User: The target is a bacterial seryl-tRNA synthetase-like protein, and these are the two sequences.
Target: MENNDRMKWEIVEHLGTISESKNHWTREVNIVSWNGREPKLDIRSWDPTHERMDRGSGTFTNEEAKTLSRILNEYYGGANK
Starting binder, the first working design: SDNKYLIIQKDQNGKADYIIYIMDDDGDETFIADFKSKKEAKAFAKENYGVDASNFEHFAVKKIS

Predicted structure:
Amino acid sequence: MENNDRMKWEIVEHLGTISESKNHWTREVNIVSWNGREPKLDIRSWDPTHERMDRGSGTFTNEEAKTLSRILNEYYGGANK
Amino acid sequence: SDNKYLIIQKDQNGKADYIIYIMDDDGDETFIADFKSKKEAKAFAKENYGVDASNFEHFAVKKIS
Repeated sequence: MENNDRMKWEIVEHLGTISESKNHWTREVNIVSWNGREPKLDIRSWDPTHERMDRGSGTFTNEEAKTLSRILNEYYGGANK
Repeated sequence: SDNKYLIIQKDQNGKADYIIYIMDDDGDETFIADFKSKKEAKAFAKENYGVDASNFEHFAVKKIS
């Protein structure tokens, strides 16, 4: 009964980890499908089991931004590079 | 595109607060409010969205439309 009321998500592809918090949540770059919809780039923190999520990320340290840039370039910087 | 979900969670990257936001089928988010206590977050969800979060500890997702 309660499961029909809950959003479903699937991490279709893990692109990389930006940082890890003291409580072992990881800030990640993933391709995520929400409720079976077309997968999209998603940047947020997840708990170690990936059963819980934080809201989407809003601000980054300079170190995190550099890591994010590398992750995105590796994924999207395709055939013309 | 038509379903919306209320999410109540402990802020994992913030100042040990509880937050409420809405997420849709596309993963788009709208921030609603934050609170200093679990009790306040539960009361807000019930009063403003009719959501019974009595068993909420750290993370709950509830369809609201």
All structures and all better-or-worse calls here are computed, not measured. Take D25T with D26K, in a binder loop. What do these edits do?

Expert: Together, D25T and D26K are expected to leave affinity about unchanged, so the working design stays as it is. Binder D25 hydrogen-bonds target N35 and pairs with R37; D26 pairs with R37 and K40. T25 still hydrogen-bonds R37, and its backbone bonds N35. K26 gives up both salt bridges, but its backbone bonds K40. Those replacement bonds may offset the lost charge pairing.

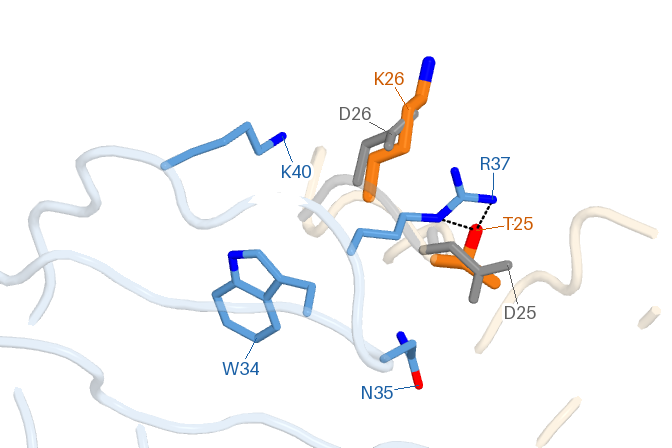
Close-up of D25T and D26K beside target W34, N35, R37 and K40, with old side chains gray, new ones orange and the target blue. Each close-up shows one of several predicted models, with close polar atoms joined by dashes; the text counts only contacts that most of the models share.

User: Next, three strand edits: Y5K, Y21E and E29K.

Expert: This variant is expected to reduce affinity, and the working design stands. Y5 lies against target R6, M7 and N35 and hydrogen-bonds N35. Y21 rests on R55. E29 pairs with R44, touches R55 and bonds the backbone of G56. With all three edits, the model finds no placement it trusts, so there are no new contacts to read. A likely problem is K29, which brings positive charge to a site lined by R44 and R55, though the edits aren't separated.

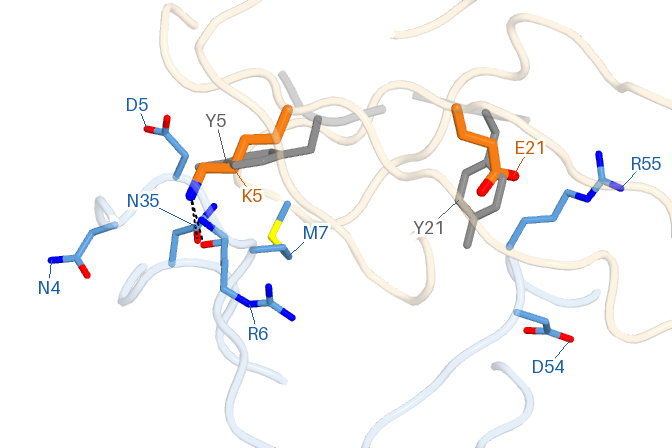
Close-up of Y5K and Y21E near target R6, M7, N35, D54 and R55.

User: What about I19Y, D25T and G27M?

Expert: Affinity is expected to fall, so none of the three is kept. I19 sits against target R55, D25 serves N35 and R37, and G27 only grazes W34 and R44. The variant's placement is again too uncertain to interpret. D25T was tolerated alongside D26K, so the trouble may lie more with the added bulk of Y19 or M27, but nothing here isolates either.

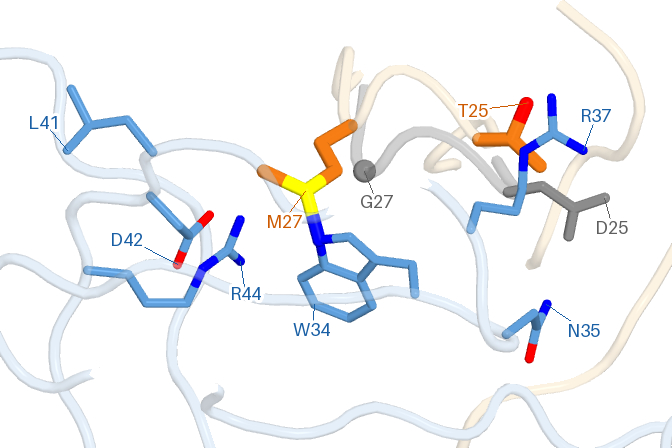
Close-up of D25T and G27M near target W34, N35, R37 and R44.

User: Now Q9E on the first strand, with E29D on the third.

Expert: The pair is expected to enhance affinity and becomes the working design. Q9 had hydrogen-bonded D54 and the backbone of M53. E9 instead lies against W25 and R52 and forms a salt bridge with R52. D29 keeps the pairing with R44 and the bond to G56's backbone, and adds a salt bridge with R55. Acids facing arginines are a plausible reason, though the two edits share the credit. Elsewhere, I19 and F31 lose their contact with R55.

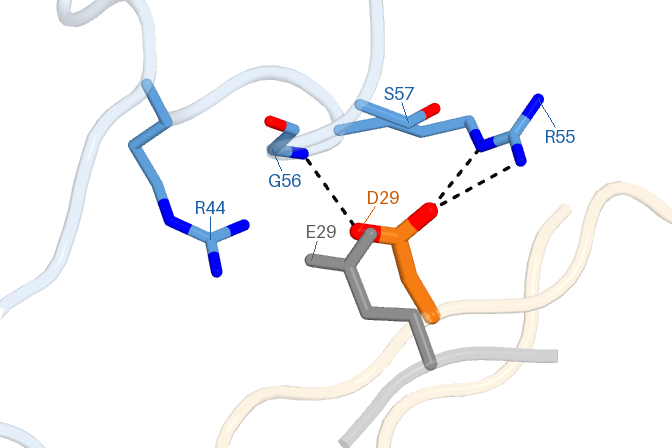
Close-up of E29D facing target R44, R55 and G56.

User: On that design, try H58D in a loop and K63N on the last strand.

Expert: These edits are expected to hurt, so the working design is unchanged. H58 had rested on target R52, and K63 on D5; D58 only brushes R52, and N63 only brushes N4. Further away, E9 loses its salt bridge with R52 and ends up near D54, a fellow acid. Y21 also drops its hydrogen bond to the backbone of M53. The loss of E9's pairing may matter most, but the contacts don't show which edit causes it.

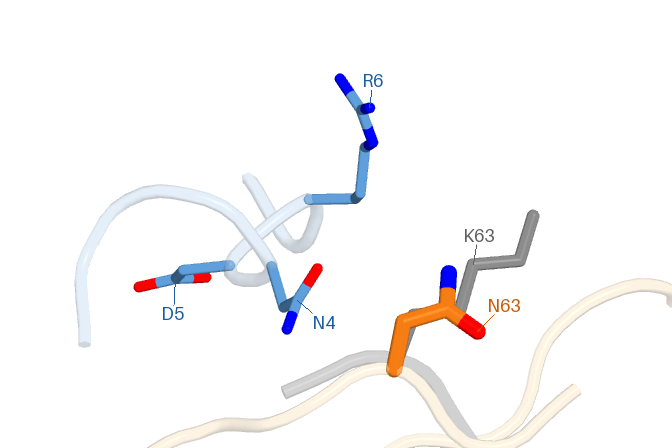
Close-up of K63N near target N4, D5 and R6.

User: And M23R on the second strand, plus K63I?

Expert: Predicted affinity drops, and neither edit is carried forward. M23 nestles among target M7, W34 and M53, while K63 lies along D5. The variant yields no dependable pose. Arginine's charge probably suits that greasy pocket poorly; K63I also removes a positive charge beside an acid, so the blame may be shared.

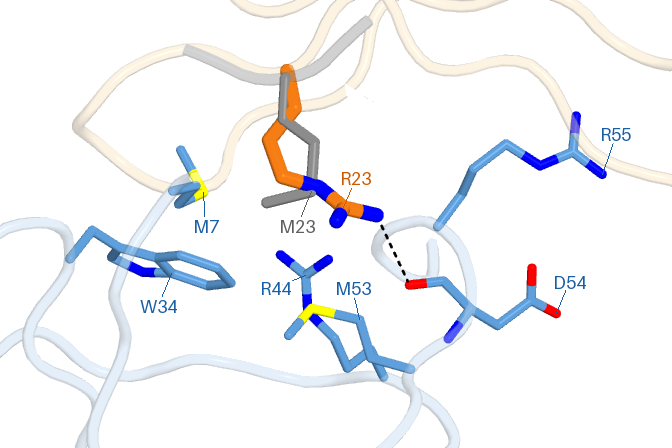
Close-up of M23R near target M7, W34, R44 and M53.

User: Suppose E9Y is combined with F59V.

Expert: That variant is expected to reduce affinity, leaving the working design in place. E9 pairs with target R52 and touches W25; F59, on the last strand, covers W9, R52 and M53. Y9 has no negative charge for R52, and V59 is smaller and lacks the ring. Either loss could contribute, but the predicted placement is too unsure to say how the new residues sit.

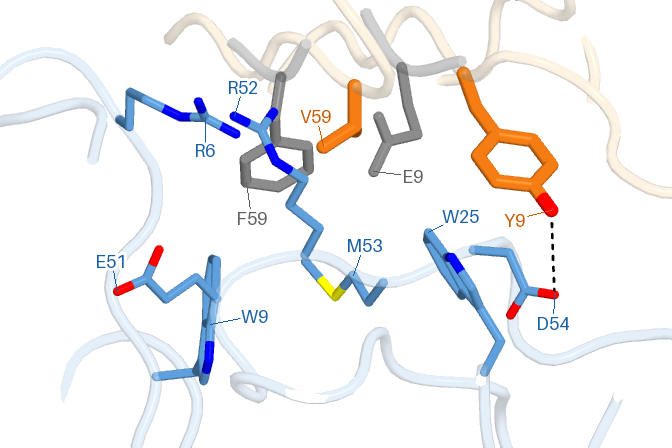
Close-up of E9Y and F59V near target W9, W25, R52 and M53.

User: Y5V with I19N?

Expert: A large loss of affinity is expected, and both edits are dropped. Y5 packs against target R6, M7 and N35 and hydrogen-bonds N35, whereas I19 now has only a glancing contact with D54. The valine side chain can't hydrogen-bond and has no ring, so V5 is the likelier culprit. That remains an inference, since the pose is unreliable and the edits came together.

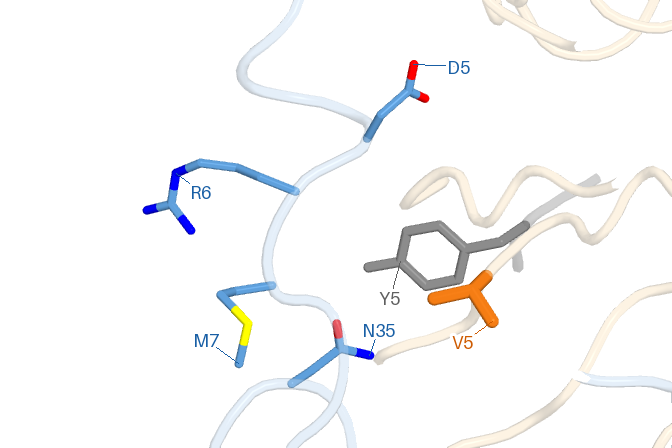
Close-up of Y5V near target D5, R6, M7 and N35.

User: Then E9I with V61L, on the first and last strands.

Expert: They are expected to hurt, so the working design keeps E9 and V61. I9 still touches target W25 and now D54, but cannot pair with R52. V61 had bridged M7 and W9; L61 reaches only M7. F59 also loses W9, Y5 loses its packing on N35, and the D26 backbone loses its bond to K40. The missing charge pair at R52 is one plausible cause among several.

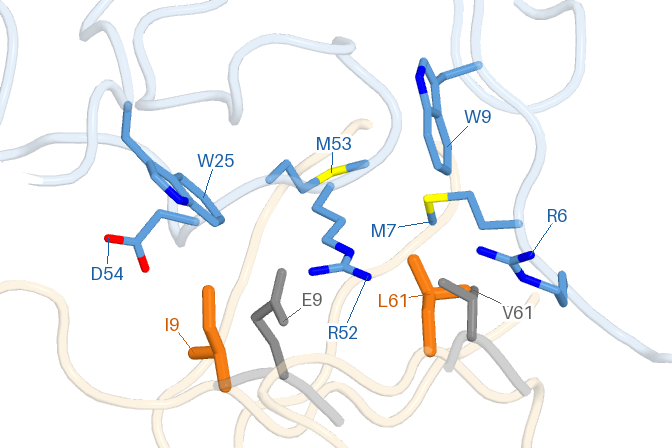
Close-up of E9I and V61L near target M7, W9, W25 and R52.

User: Q12K in a loop, with V61I?

Expert: Affinity is expected to decrease, and the working design holds. On paper Q12K looks attractive: Q12 sits on target W25 and D54, and K12 keeps both, adds S45 and forms a salt bridge with D54. I61 still touches M7 and W9. Yet E9 loses its pairing with R52 and drifts toward D54, while F59 loses M53. The new salt bridge may simply not repay those losses.

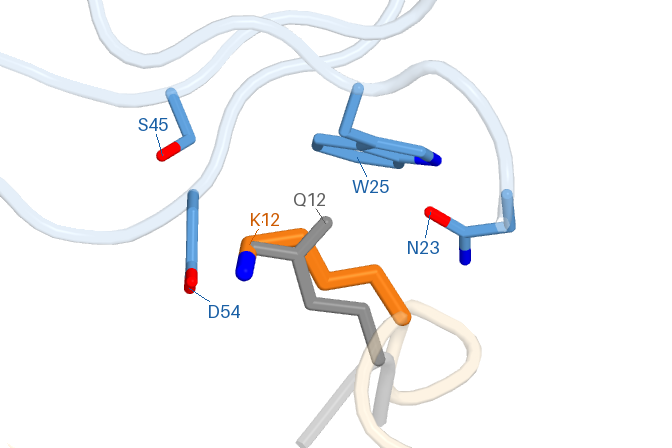
Close-up of Q12K near target N23, W25, S45 and D54.

User: V61I again, this time with F35L on the third strand.

Expert: This combination is expected to help, and it becomes the working design. The contacts don't explain why. Residue 35 has no lasting contact with the target before or after, I61 keeps W9 but loses M7, and both Y5 and F59 give up a contact. An effect within the binder itself is possible, but not shown.

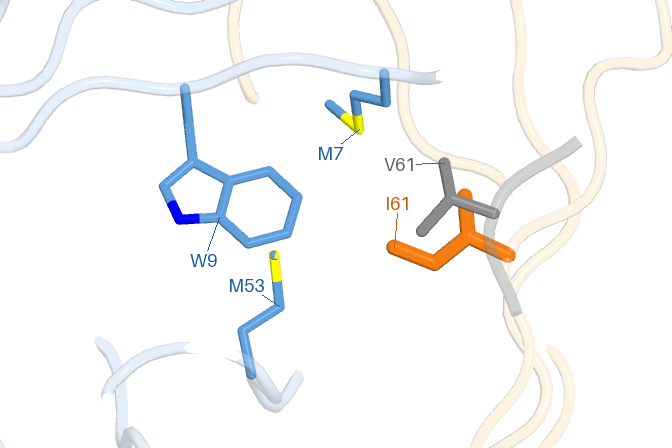
Close-up of V61I near target M7, W9 and M53.

User: From there, Y5Q, E9D and I61F.

Expert: Expect a sharp drop in affinity; all three edits are discarded. Y5 rests on target M7 and bonds N35, E9 merely skims W25, R52 and M53, and I61 sits on W9. The model can't place this variant with confidence. Q5 is polar but lacks tyrosine's ring, a likely weakness next to M7, though D9 and F61 may also contribute.

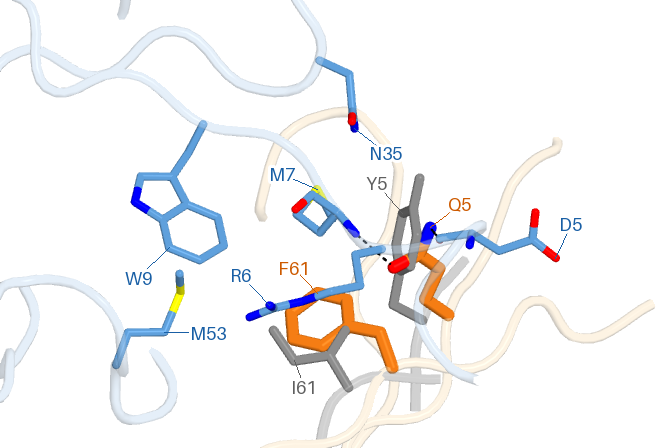
Close-up of Y5Q and I61F near target M7, W9, N35 and M53.

User: I8L, K62I and K63N?

Expert: The trio is expected to enhance affinity and is carried forward. Residues 8 and 62 make no steady target contact in either version. K63 had packed on target D5; N63 still does, and also hydrogen-bonds its backbone. I61 regains M7. The polar asparagine appears to suit D5 here, but K63N also featured in a losing variant, so it can't claim the gain alone.

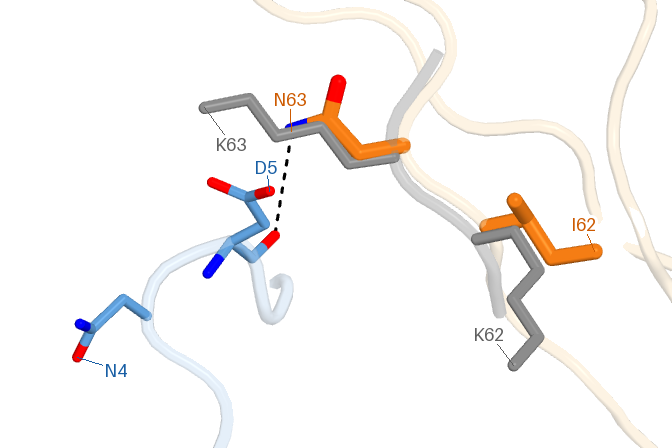
Close-up of K63N and K62I near target N4 and D5.

User: Y21W on the second strand, with H58D?

Expert: These two are expected to help, giving a new working design. Y21 touched target R55 and hydrogen-bonded the backbone of M53. W21 loses that bond but spreads over M53, D54 and R55. Residue 58 only skirts R52 either way. Tryptophan's larger aromatic surface is the likeliest reason, although D29 loses its salt bridge with R55 and H58D isn't tested alone.

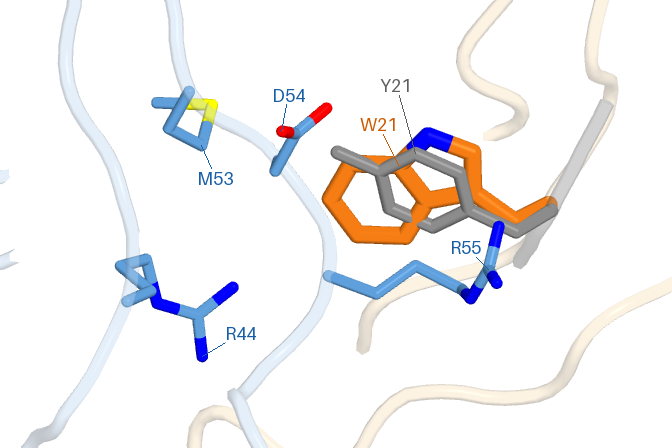
Close-up of Y21W over target M53, D54 and R55.

User: Now Q12D, D29F and N63G together.

Expert: A steep loss of affinity is expected, and the working design stays put. D12 trades W25 and D54 for a hydrogen bond to target N23. F29 touches M53, D54 and R55 but forfeits the salt bridge with R44 and the bond to G56's backbone. G63 scarcely meets D5. The whole binder shifts, and W21 loses M53 and D54. Removing the acid facing R44 is a probable contributor, not a proven sole cause.

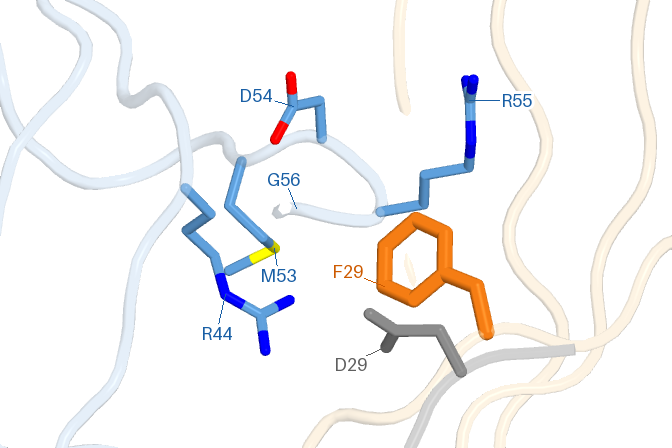
Close-up of D29F near target R44, M53, R55 and G56.

User: Y5Q, M23F and D25N?

Expert: Affinity is expected to fall heavily, so none of these is adopted. Y5 holds M7 and N35 on the target, M23 fills in against M7 and W34, and D25 bonds N35 while lying along R37. No trustworthy pose emerges. N25 lacks the negative charge that suits R37, and Q5 again lacks the ring; F23 may add to the harm, but the three can't be separated.

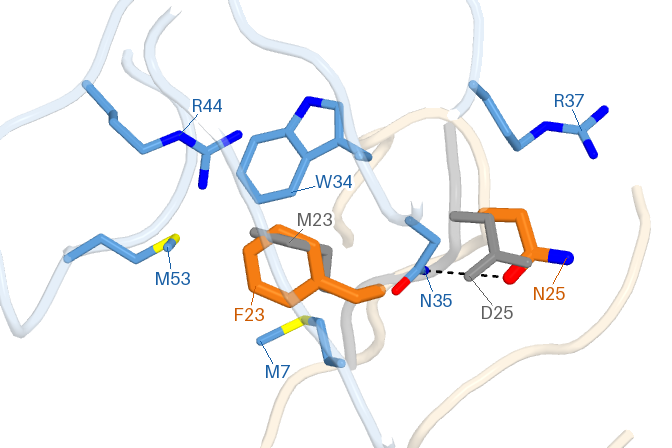
Close-up of M23F and D25N near target M7, W34, N35 and R37.

User: And I20V with E57D?

Expert: Little change in affinity is expected, so the working design is kept. Neither position has a steady target contact before or after, and both edits are chemically mild, which fits the flat result. Q12 does lose its hydrogen bond to target D54, without a visible predicted cost.

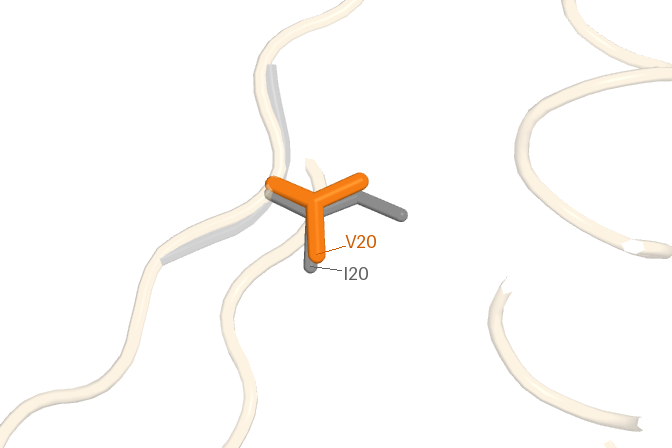
Close-up of I20V, with no target residue close enough to be drawn.

User: Which design is best overall, then?

Expert: The one that took in Y21W and H58D. It is predicted to bind far better than the start, with a confidently modelled interface. It carries I8L, Q9E, Y21W, E29D, F35L, H58D, V61I, K62I and K63N.
Final binder: SDNKYLILEKDQNGKADYIIWIMDDDGDDTFIADLKSKKEAKAFAKENYGVDASNFEDFAIINIS

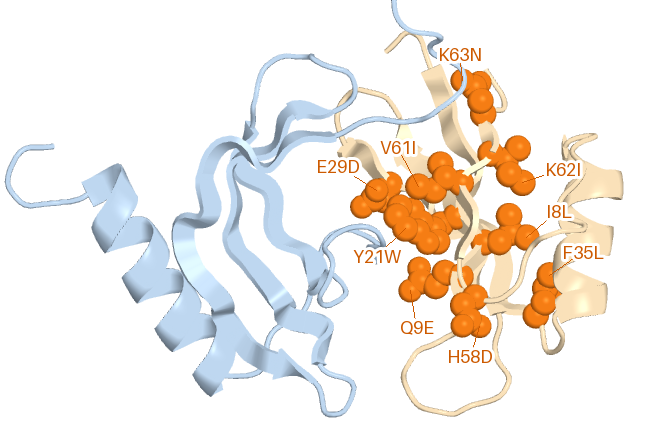
The whole final complex, target pale blue and binder pale orange, with the side chains that differ from the start as orange spheres.

User: What does this target want from a binder?

Expert: The predictions favor an aromatic residue that can hydrogen-bond at position 5, where Y5 meets target M7 and N35; K, V and Q all appear only in losing variants. Position 23 favors uncharged, flexible methionine against M7 and W34, with R and F both in losers. Position 21 favors a broad aromatic, W21, over M53, D54 and R55.

Position 29 wants an acid for R44, and shorter D29 came with a gain; lysine and phenylalanine came with losses. D25 and D26 suit R37 and K40, though D25T with D26K was tolerated. F59 covers R52 and M53, and its one replacement, valine, lost. At 61, isoleucine works against M7 and W9 in the final design, but V61I has been in both a losing and a winning variant.

Some positions remain open. E9 arrived with a gain while pairing with R52, yet in the final design it sits near D54, so its value is unsure. Q12 outlasted both K and D, even though K12 formed a salt bridge. N63 suits D5 only in some company.

So avoid positive charge facing R44 and R55, charge in the M7 and W34 pocket, and trading away Y5. Don't count a new salt bridge as a gain if neighboring contacts slip. All but two of these variants changed at least one contact residue alongside another edit, so most of these lessons are leanings to be tested one edit at a time.